# Side-chain replacements in a minibinder for an oyster lectin domain

The target was a C-type lectin domain-containing protein from oysters (Ostreidae).

Target sequence: MSALWFCSFALWVSIASVNAVGCPNGFLQHDDSCYKFFHSTRATWAEAMLYCQLFKSHLAVIETQREQNFVEGLLRRDYQTGLPDGCWIDGTDALVEGEWIWTTTGKAIATDDYQKWFPGEPNSNGRGEDCMGLLHHENYNWSDESCEVMNNFLCEASLVETDTVIG

Starting binder sequence: SREERKEERKEEFIEFLLRDLVRFYLRYVEELEEFASRSGRRGNPKAEAEEFFAPLVEIARQYLHNRLGVDDETFDEKLDRVLKKEASQ

Structure prediction before any mutation:
Amino acid sequence: MSALWFCSFALWVSIASVNAVGCPNGFLQHDDSCYKFFHSTRATWAEAMLYCQLFKSHLAVIETQREQNFVEGLLRRDYQTGLPDGCWIDGTDALVEGEWIWTTTGKAIATDDYQKWFPGEPNSNGRGEDCMGLLHHENYNWSDESCEVMNNFLCEASLVETDTVIG
Amino acid sequence: SREERKEERKEEFIEFLLRDLVRFYLRYVEELEEFASRSGRRGNPKAEAEEFFAPLVEIARQYLHNRLGVDDETFDEKLDRVLKKEASQ
């Protein structure tokens, strides 16, 4: 097999894949993820979780400072006076009291994982405030809130291939 | 006991999720009916809402199955009970 054949084959594969990925309509790309702040709709945490699924997405999972910084910029850009202070993200301890998980991954948020709780939170070790939101007026720190509060919400999606038949 | 409280929280979460799904459905039916009335549009808003919500029901079913082991029969029974309760209010 000559080097010319290998180079030509590799070029064709590279060109064919260039048009392959992007964000769903209305989502903004950051790194390998896509985000959309739904600020025209208010929802309970459960409604928001289900709503994101309709857009083949999930409530945002925030695992790094870099990701948190991007989310804060997005929310500050689109925040308008009169919107709810809270914005739902994927965290909850409703299933196991005191154990916060990301529902999309089922992964517990460990002490040494990235966290941005408002100081003193989470402070509910019982019923009532079992869902996680970002607070606009608290520097987008995480807060435990009643899951029934009508908030805005942030959806996160994976990059999607725009032409799955290329290969 | 702790075992009873774990089971109680599981039941509360299932009821919470299904209640919110049903309330969302009922609200959406009302919005479709209101739009049809204002626009003179013909159609069946309830059937349209059911078509829109079918994938949401499957998402909720799969979520409760995977996370809490809720089988289809239990899911259907609980969803039907919640629908009847919320529709009567």

Every structure and effect reported here was predicted by computation, not measured.

## 1. Trial of E12R and I59A

Applied to the starting binder, E12R and I59A were predicted to be roughly neutral for binding. In the binder's first helix, E12 had no stable contact, and arginine only grazed target E129. In the second helix, alanine at 59 still lay against target Q53, as isoleucine had, suggesting that a large side chain was dispensable there. The starting binder remained the working design.

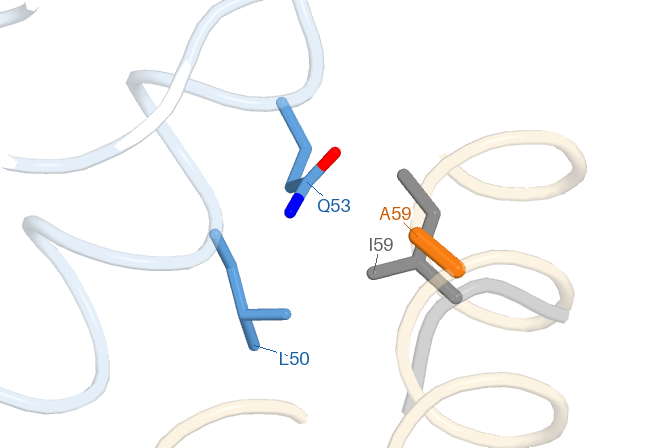
I59A near target L50 and Q53, with the old side chain in gray, the new one in orange and target residues in blue. Dashes in these pictures mark polar contacts in a single prediction; the text goes by what most predictions agree on, which may be fewer bonds.

## 2. Trial of F24L and P55G

F24L with P55G presumably made the binder superior to the working design. Leucine at 24, in the first helix, kept phenylalanine's contact with target Y51. Neither residue at 55 touched the target steadily, although removing proline may have relaxed the second helix. Binder L17 also gained contact with target M49, and binder I59 with target L54. Both replacements were carried forward, their separate contributions unknown.

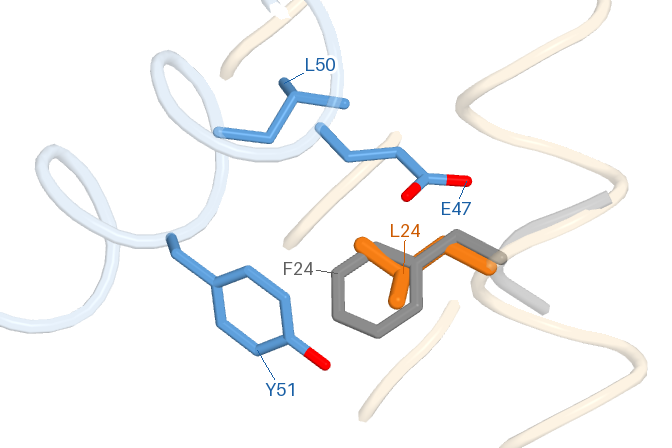
F24L beside target E47, L50 and Y51.

## 3. Trial of L17F, L56F and Y63M

Together, L17F, L56F and Y63M reduced predicted affinity. Phenylalanine at 17 reached beyond target M49 to A46 and L50, and phenylalanine at 56 added target L50 to the existing L54 contact. Methionine at 63 stayed against target M49 but exchanged T103 for Q53. Broader contact thus brought no net benefit, perhaps because the new rings crowded the target helix or because the tyrosine was missed. The variant was discarded.

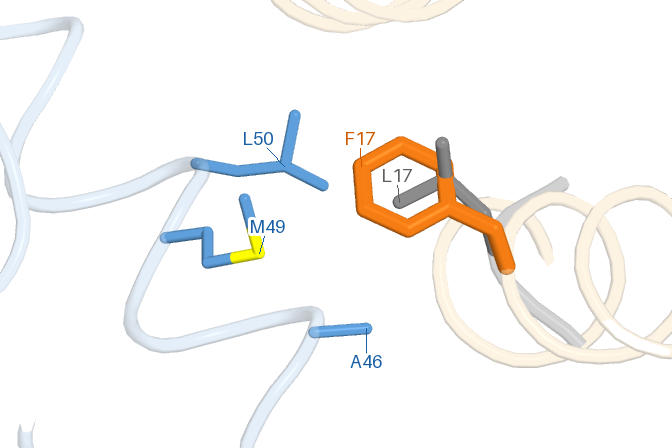
L17F beside target A46, M49 and L50.

## 4. Trial of D20L and Y63A

The expected effect of D20L and Y63A on affinity was severely detrimental, and no bound arrangement could be modelled reliably. Binder D20 had hydrogen-bonded to target T44, which a leucine side chain cannot do. Binder Y63 had rested against target M49 and T103, probably beyond alanine's reach. Either loss could have outweighed any relief from removing an acid near target E47. The working design stood.

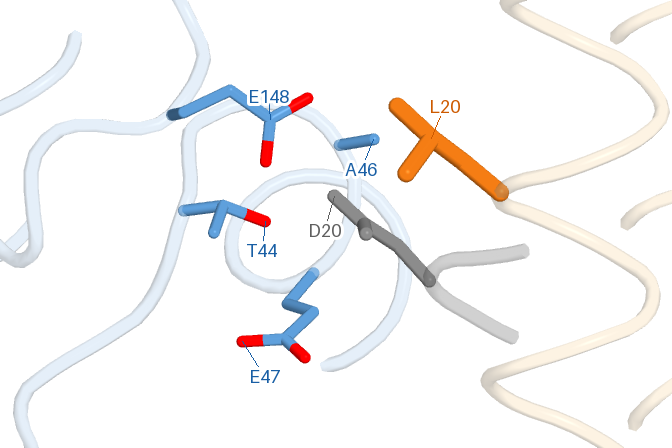
D20L near target T44, A46, E47 and E148.

## 5. Trial of F13Y, R27Y and R67N

The variant with F13Y, R27Y and R67N was predicted to lose much of its affinity, and its placement was uncertain. Binder F13 had nestled against target W45, A94 and L95, a nonpolar patch that might accept a hydroxyl poorly. Tyrosine at 27 could not reproduce arginine's salt bridge to target E47. Asparagine at 67 may have been too short for arginine's hydrogen bonds to the target backbone at T103 and T104. None was retained.

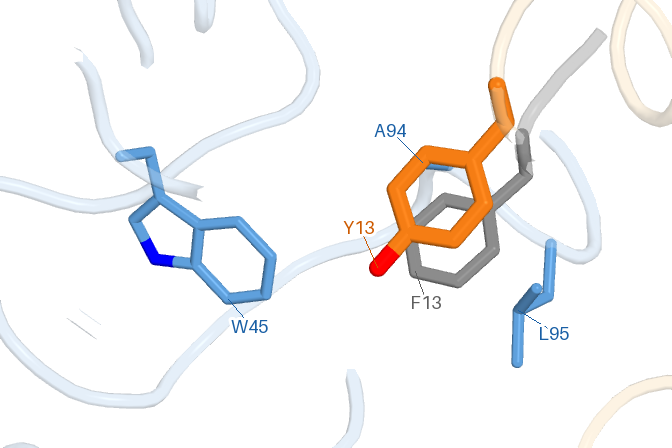
F13Y beside target W45, A94 and L95.

## 6. Trial of L17V, G55A and D80E

L17V, G55A and D80E boosted modelled affinity. Valine at 17 preserved the contact with target M49 using less bulk, the opposite change to the earlier phenylalanine. Alanine at 55 brushed target L54 and, as a better helix former than glycine, may have steadied the second helix. Position 80, in the binder's third helix, had no lasting target contact with either acid. All three entered the working design, with none individually credited.

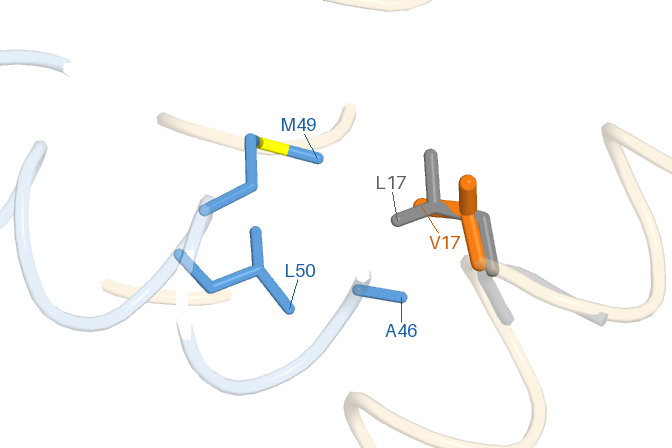
L17V beside target A46, M49 and L50.

## 7. Trial of R9Y, A60W and L68Y

Applied to the working design, R9Y, A60W and L68Y were predicted to be highly detrimental, leaving no dependable model of the complex. Binder R9 had formed a salt bridge with target E97 and a hydrogen bond to the backbone of target A94; tyrosine lacked its charge. Binder A60 had only skimmed target L50, while binder L68 lay against target L95. Large rings may have fitted neither space. The replacements were dropped.

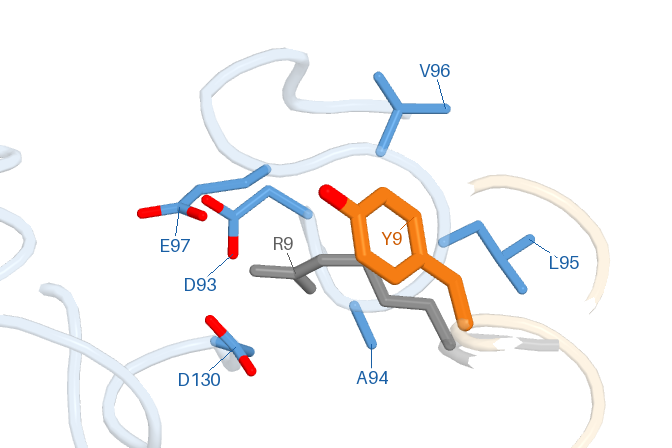
R9Y, laid onto the earlier design's pose, near target A94, L95, E97 and D130.

## 8. Trial of K6R and F16M

K6R with F16M presumably made the binder far superior to the working design. Neither residue at position 6 engaged the target consistently. Further along the first helix, methionine at 16 retained phenylalanine's contacts with target A46 and C147 and also reached W45. Its flexible chain plausibly followed this surface better than a rigid ring, although K6R could have contributed indirectly. Both were carried forward.

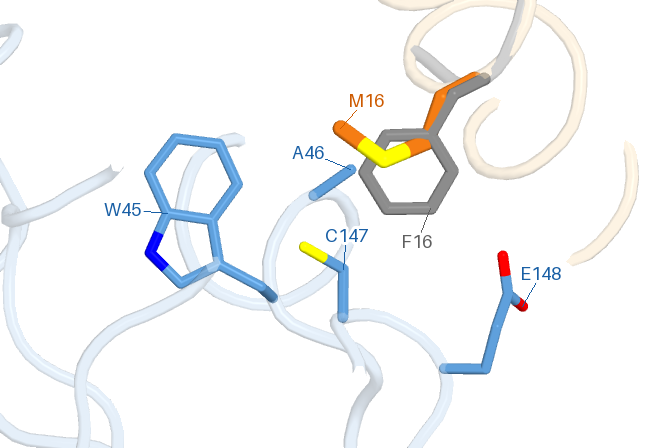
F16M among target W45, A46, C147 and E148.

## 9. Trial of R9E, K10Q and Y63L

R9E, K10Q and Y63L sharply reduced predicted affinity. Glutamate at 9 contacted target V96 and hydrogen-bonded to the backbone of target E97, but the salt bridge and the A94 hydrogen bond were gone. An acid probably suited this acidic neighborhood poorly. Glutamine at 10 grazed target L95, as lysine had. Leucine at 63 kept target M49 but lost tyrosine's hydrogen bond to T103. The working design was unchanged.

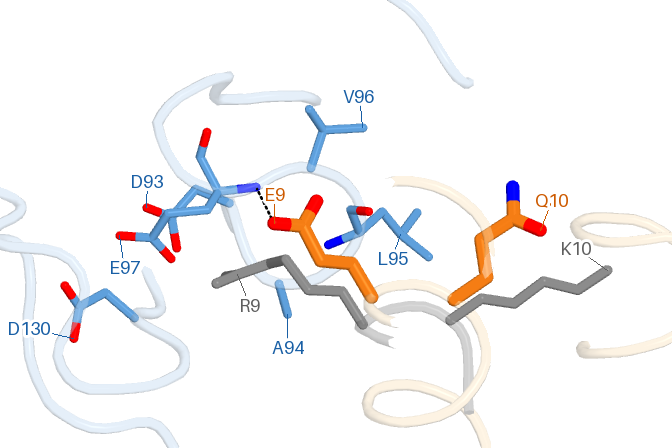
R9E and K10Q near target A94, L95, V96 and E97.

## 10. Trial of R19F, L21F and R67K

The computed effect of R19F, L21F and R67K on affinity was strongly detrimental. Phenylalanine at 19 gave up the salt bridge to target E148, although binder R23 took over that partner. Phenylalanine at 21 met target L50 more loosely than leucine had. Lysine at 67 kept the backbone hydrogen bonds to target T103 and T104 without arginine's packing, and binder Y63 lost its bond to T103. Several losses may have accumulated, and the variant was set aside.

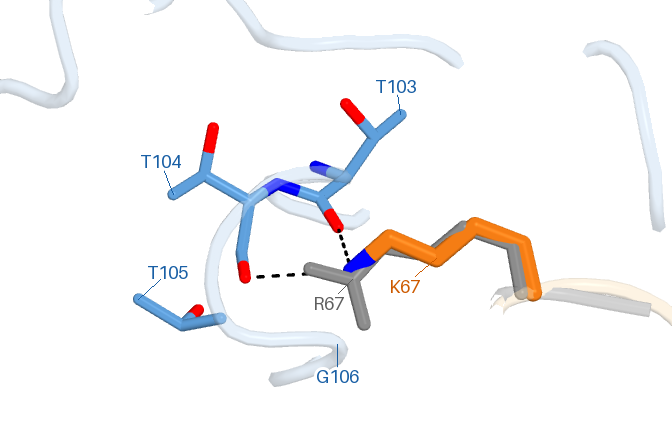
R67K beside the target loop from T103 to G106.

## 11. Trial of R19H and L56Q

The R19H and L56Q variant was expected to lose a great deal of affinity. Histidine at 19, shorter than arginine and mostly uncharged, lost the salt bridge to target E148. Polar glutamine at 56 only skimmed target L50, Q53 and L54, where leucine had packed against L54. A new salt bridge from binder R23 to target E47 apparently did not compensate. Neither replacement was kept.

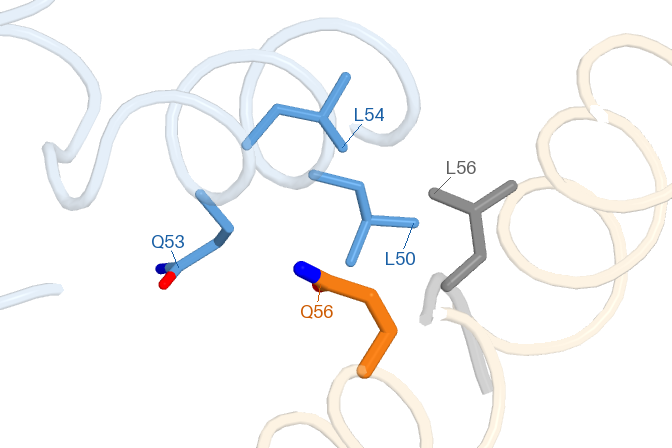
L56Q near target L50, Q53 and L54.

## 12. Trial of F52I and A60F

F52I and A60F badly compromised modelled affinity, and the binder shifted on the target. Isoleucine at 52 still met target L54, but phenylalanine at 60 lost alanine's light contact with target L50. Binder L24 and L56 gained contacts, while binder R9, F13 and M16 parted from target L95, W45 and A46, respectively. Bulk at 60, also present in trial 7, may have disturbed the fit. The working design stood.

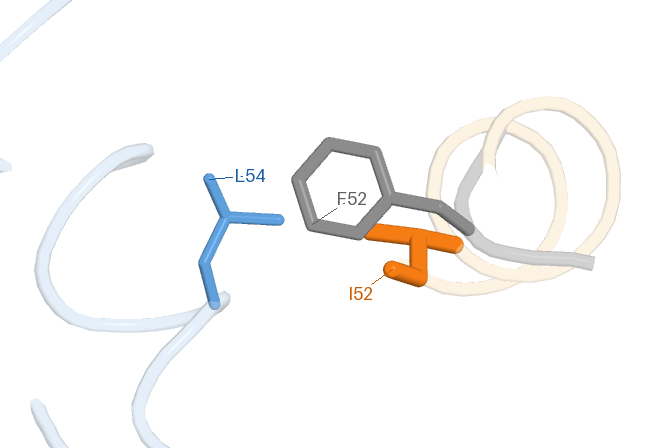
F52I beside target L54, with the old binder laid onto the new pose.

## 13. Trial of L24I and R67H

Applied together, L24I and R67H were predicted to be about neutral for binding. Isoleucine at 24 touched target E47 and L50 as well as Y51. Histidine at 67 kept the backbone hydrogen bond to target T103 and packed against T104, but lost the hydrogen bond to the latter. Either both positions tolerated these changes or their effects offset each other. The pair was not adopted.

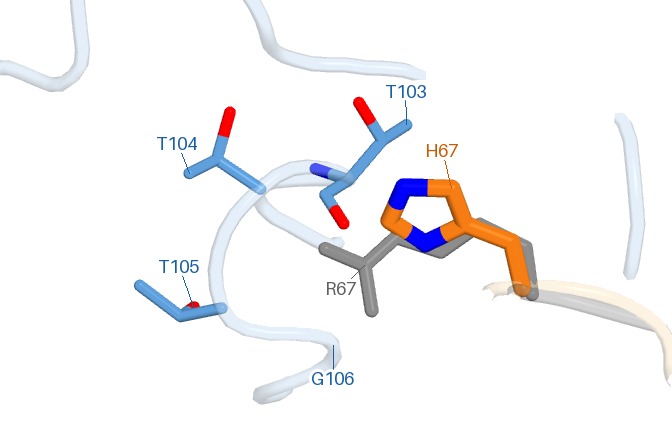
R67H beside the target loop from T103 to G106.

## 14. Trial of D20E and L68M

D20E with L68M presumably made the binder far inferior to the working design. Glutamate at 20 kept the hydrogen bond to target T44 and, like aspartate, lay near acidic target E47 and E148. Methionine at 68 kept leucine's contact with target L95. Binder L21 lost touch with target L50, but the contacts did not readily explain so large a decline. Both replacements were rejected.

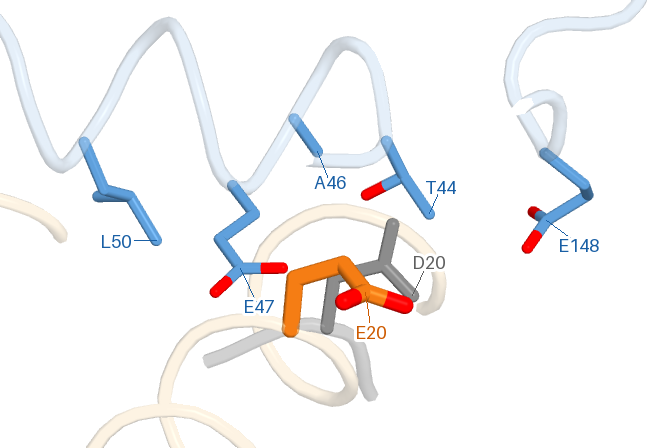
D20E near target T44, A46, E47 and E148.

## 15. Trial of R9L, F13R and L56I

R9L, F13R and L56I greatly reduced predicted affinity, and no credible bound position emerged. Leucine at 9 could make neither arginine's salt bridge to target E97 nor its hydrogen bond to A94. Arginine at 13 introduced charge where phenylalanine had covered nonpolar target W45, A94 and L95. Isoleucine at 56 altered the branching of a side chain that had met target L54. None was carried forward.

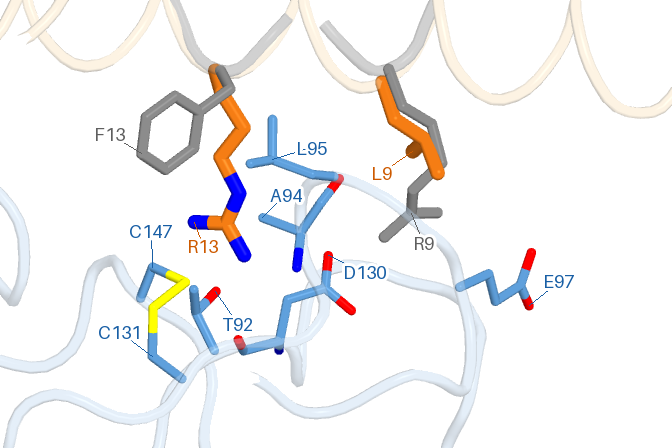
R9L and F13R, laid onto the earlier design's pose, near target A94, L95, E97 and D130.

## The final design and the target's preferences

The best design came from trial 8 and carried K6R, F16M, L17V, F24L, P55A and D80E. It was predicted to bind far better than the starting binder, with a confidently modelled interface.

Final binder sequence: SREERREERKEEFIEMVLRDLVRLYLRYVEELEEFASRSGRRGNPKAEAEEFFAALVEIARQYLHNRLGVDDETFDEKLERVLKKEASQ

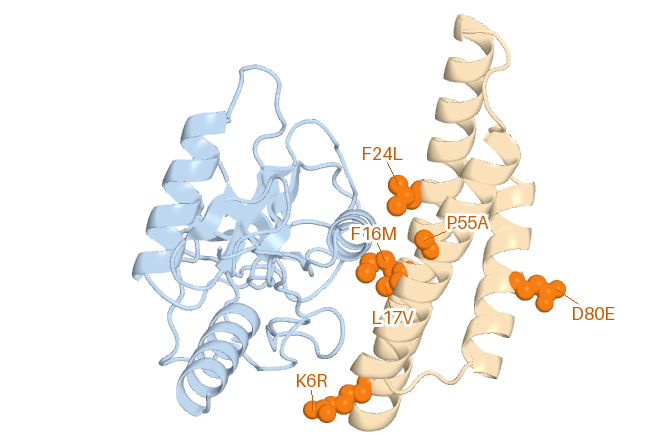
The final complex, with the target in pale blue, the binder in pale orange and side chains differing from the start as orange spheres.

Because replacements were always tested in groups, preferences at single positions remained inferences. The predictions favored a nonpolar center, with binder F13 and flexible M16 against target W45 and its neighbors, compact V17 at target M49, and binder L21 at target L50. Leucine or isoleucine at 24 suited target Y51, binder F52 and L56 covered target L54, and binder L68 met target L95.

Around this center, they favored arginines at 9, 19 and 27, paired with target E97, E148 and E47. Binder D20 and Y63 supplied hydrogen bonds to target T44 and T103, and arginine or histidine at 67 bonded to the target backbone at T103.

The predictions argued against removing the positive charge at 9 or 19, adding polarity at 13 or 56, and placing large rings at 17, 21 or 60. Even conservative replacements at 20, 56 and 68 appeared only in poorer variants. This target seemed to prefer well-fitted, moderately sized nonpolar side chains, bordered by arginines facing its acids.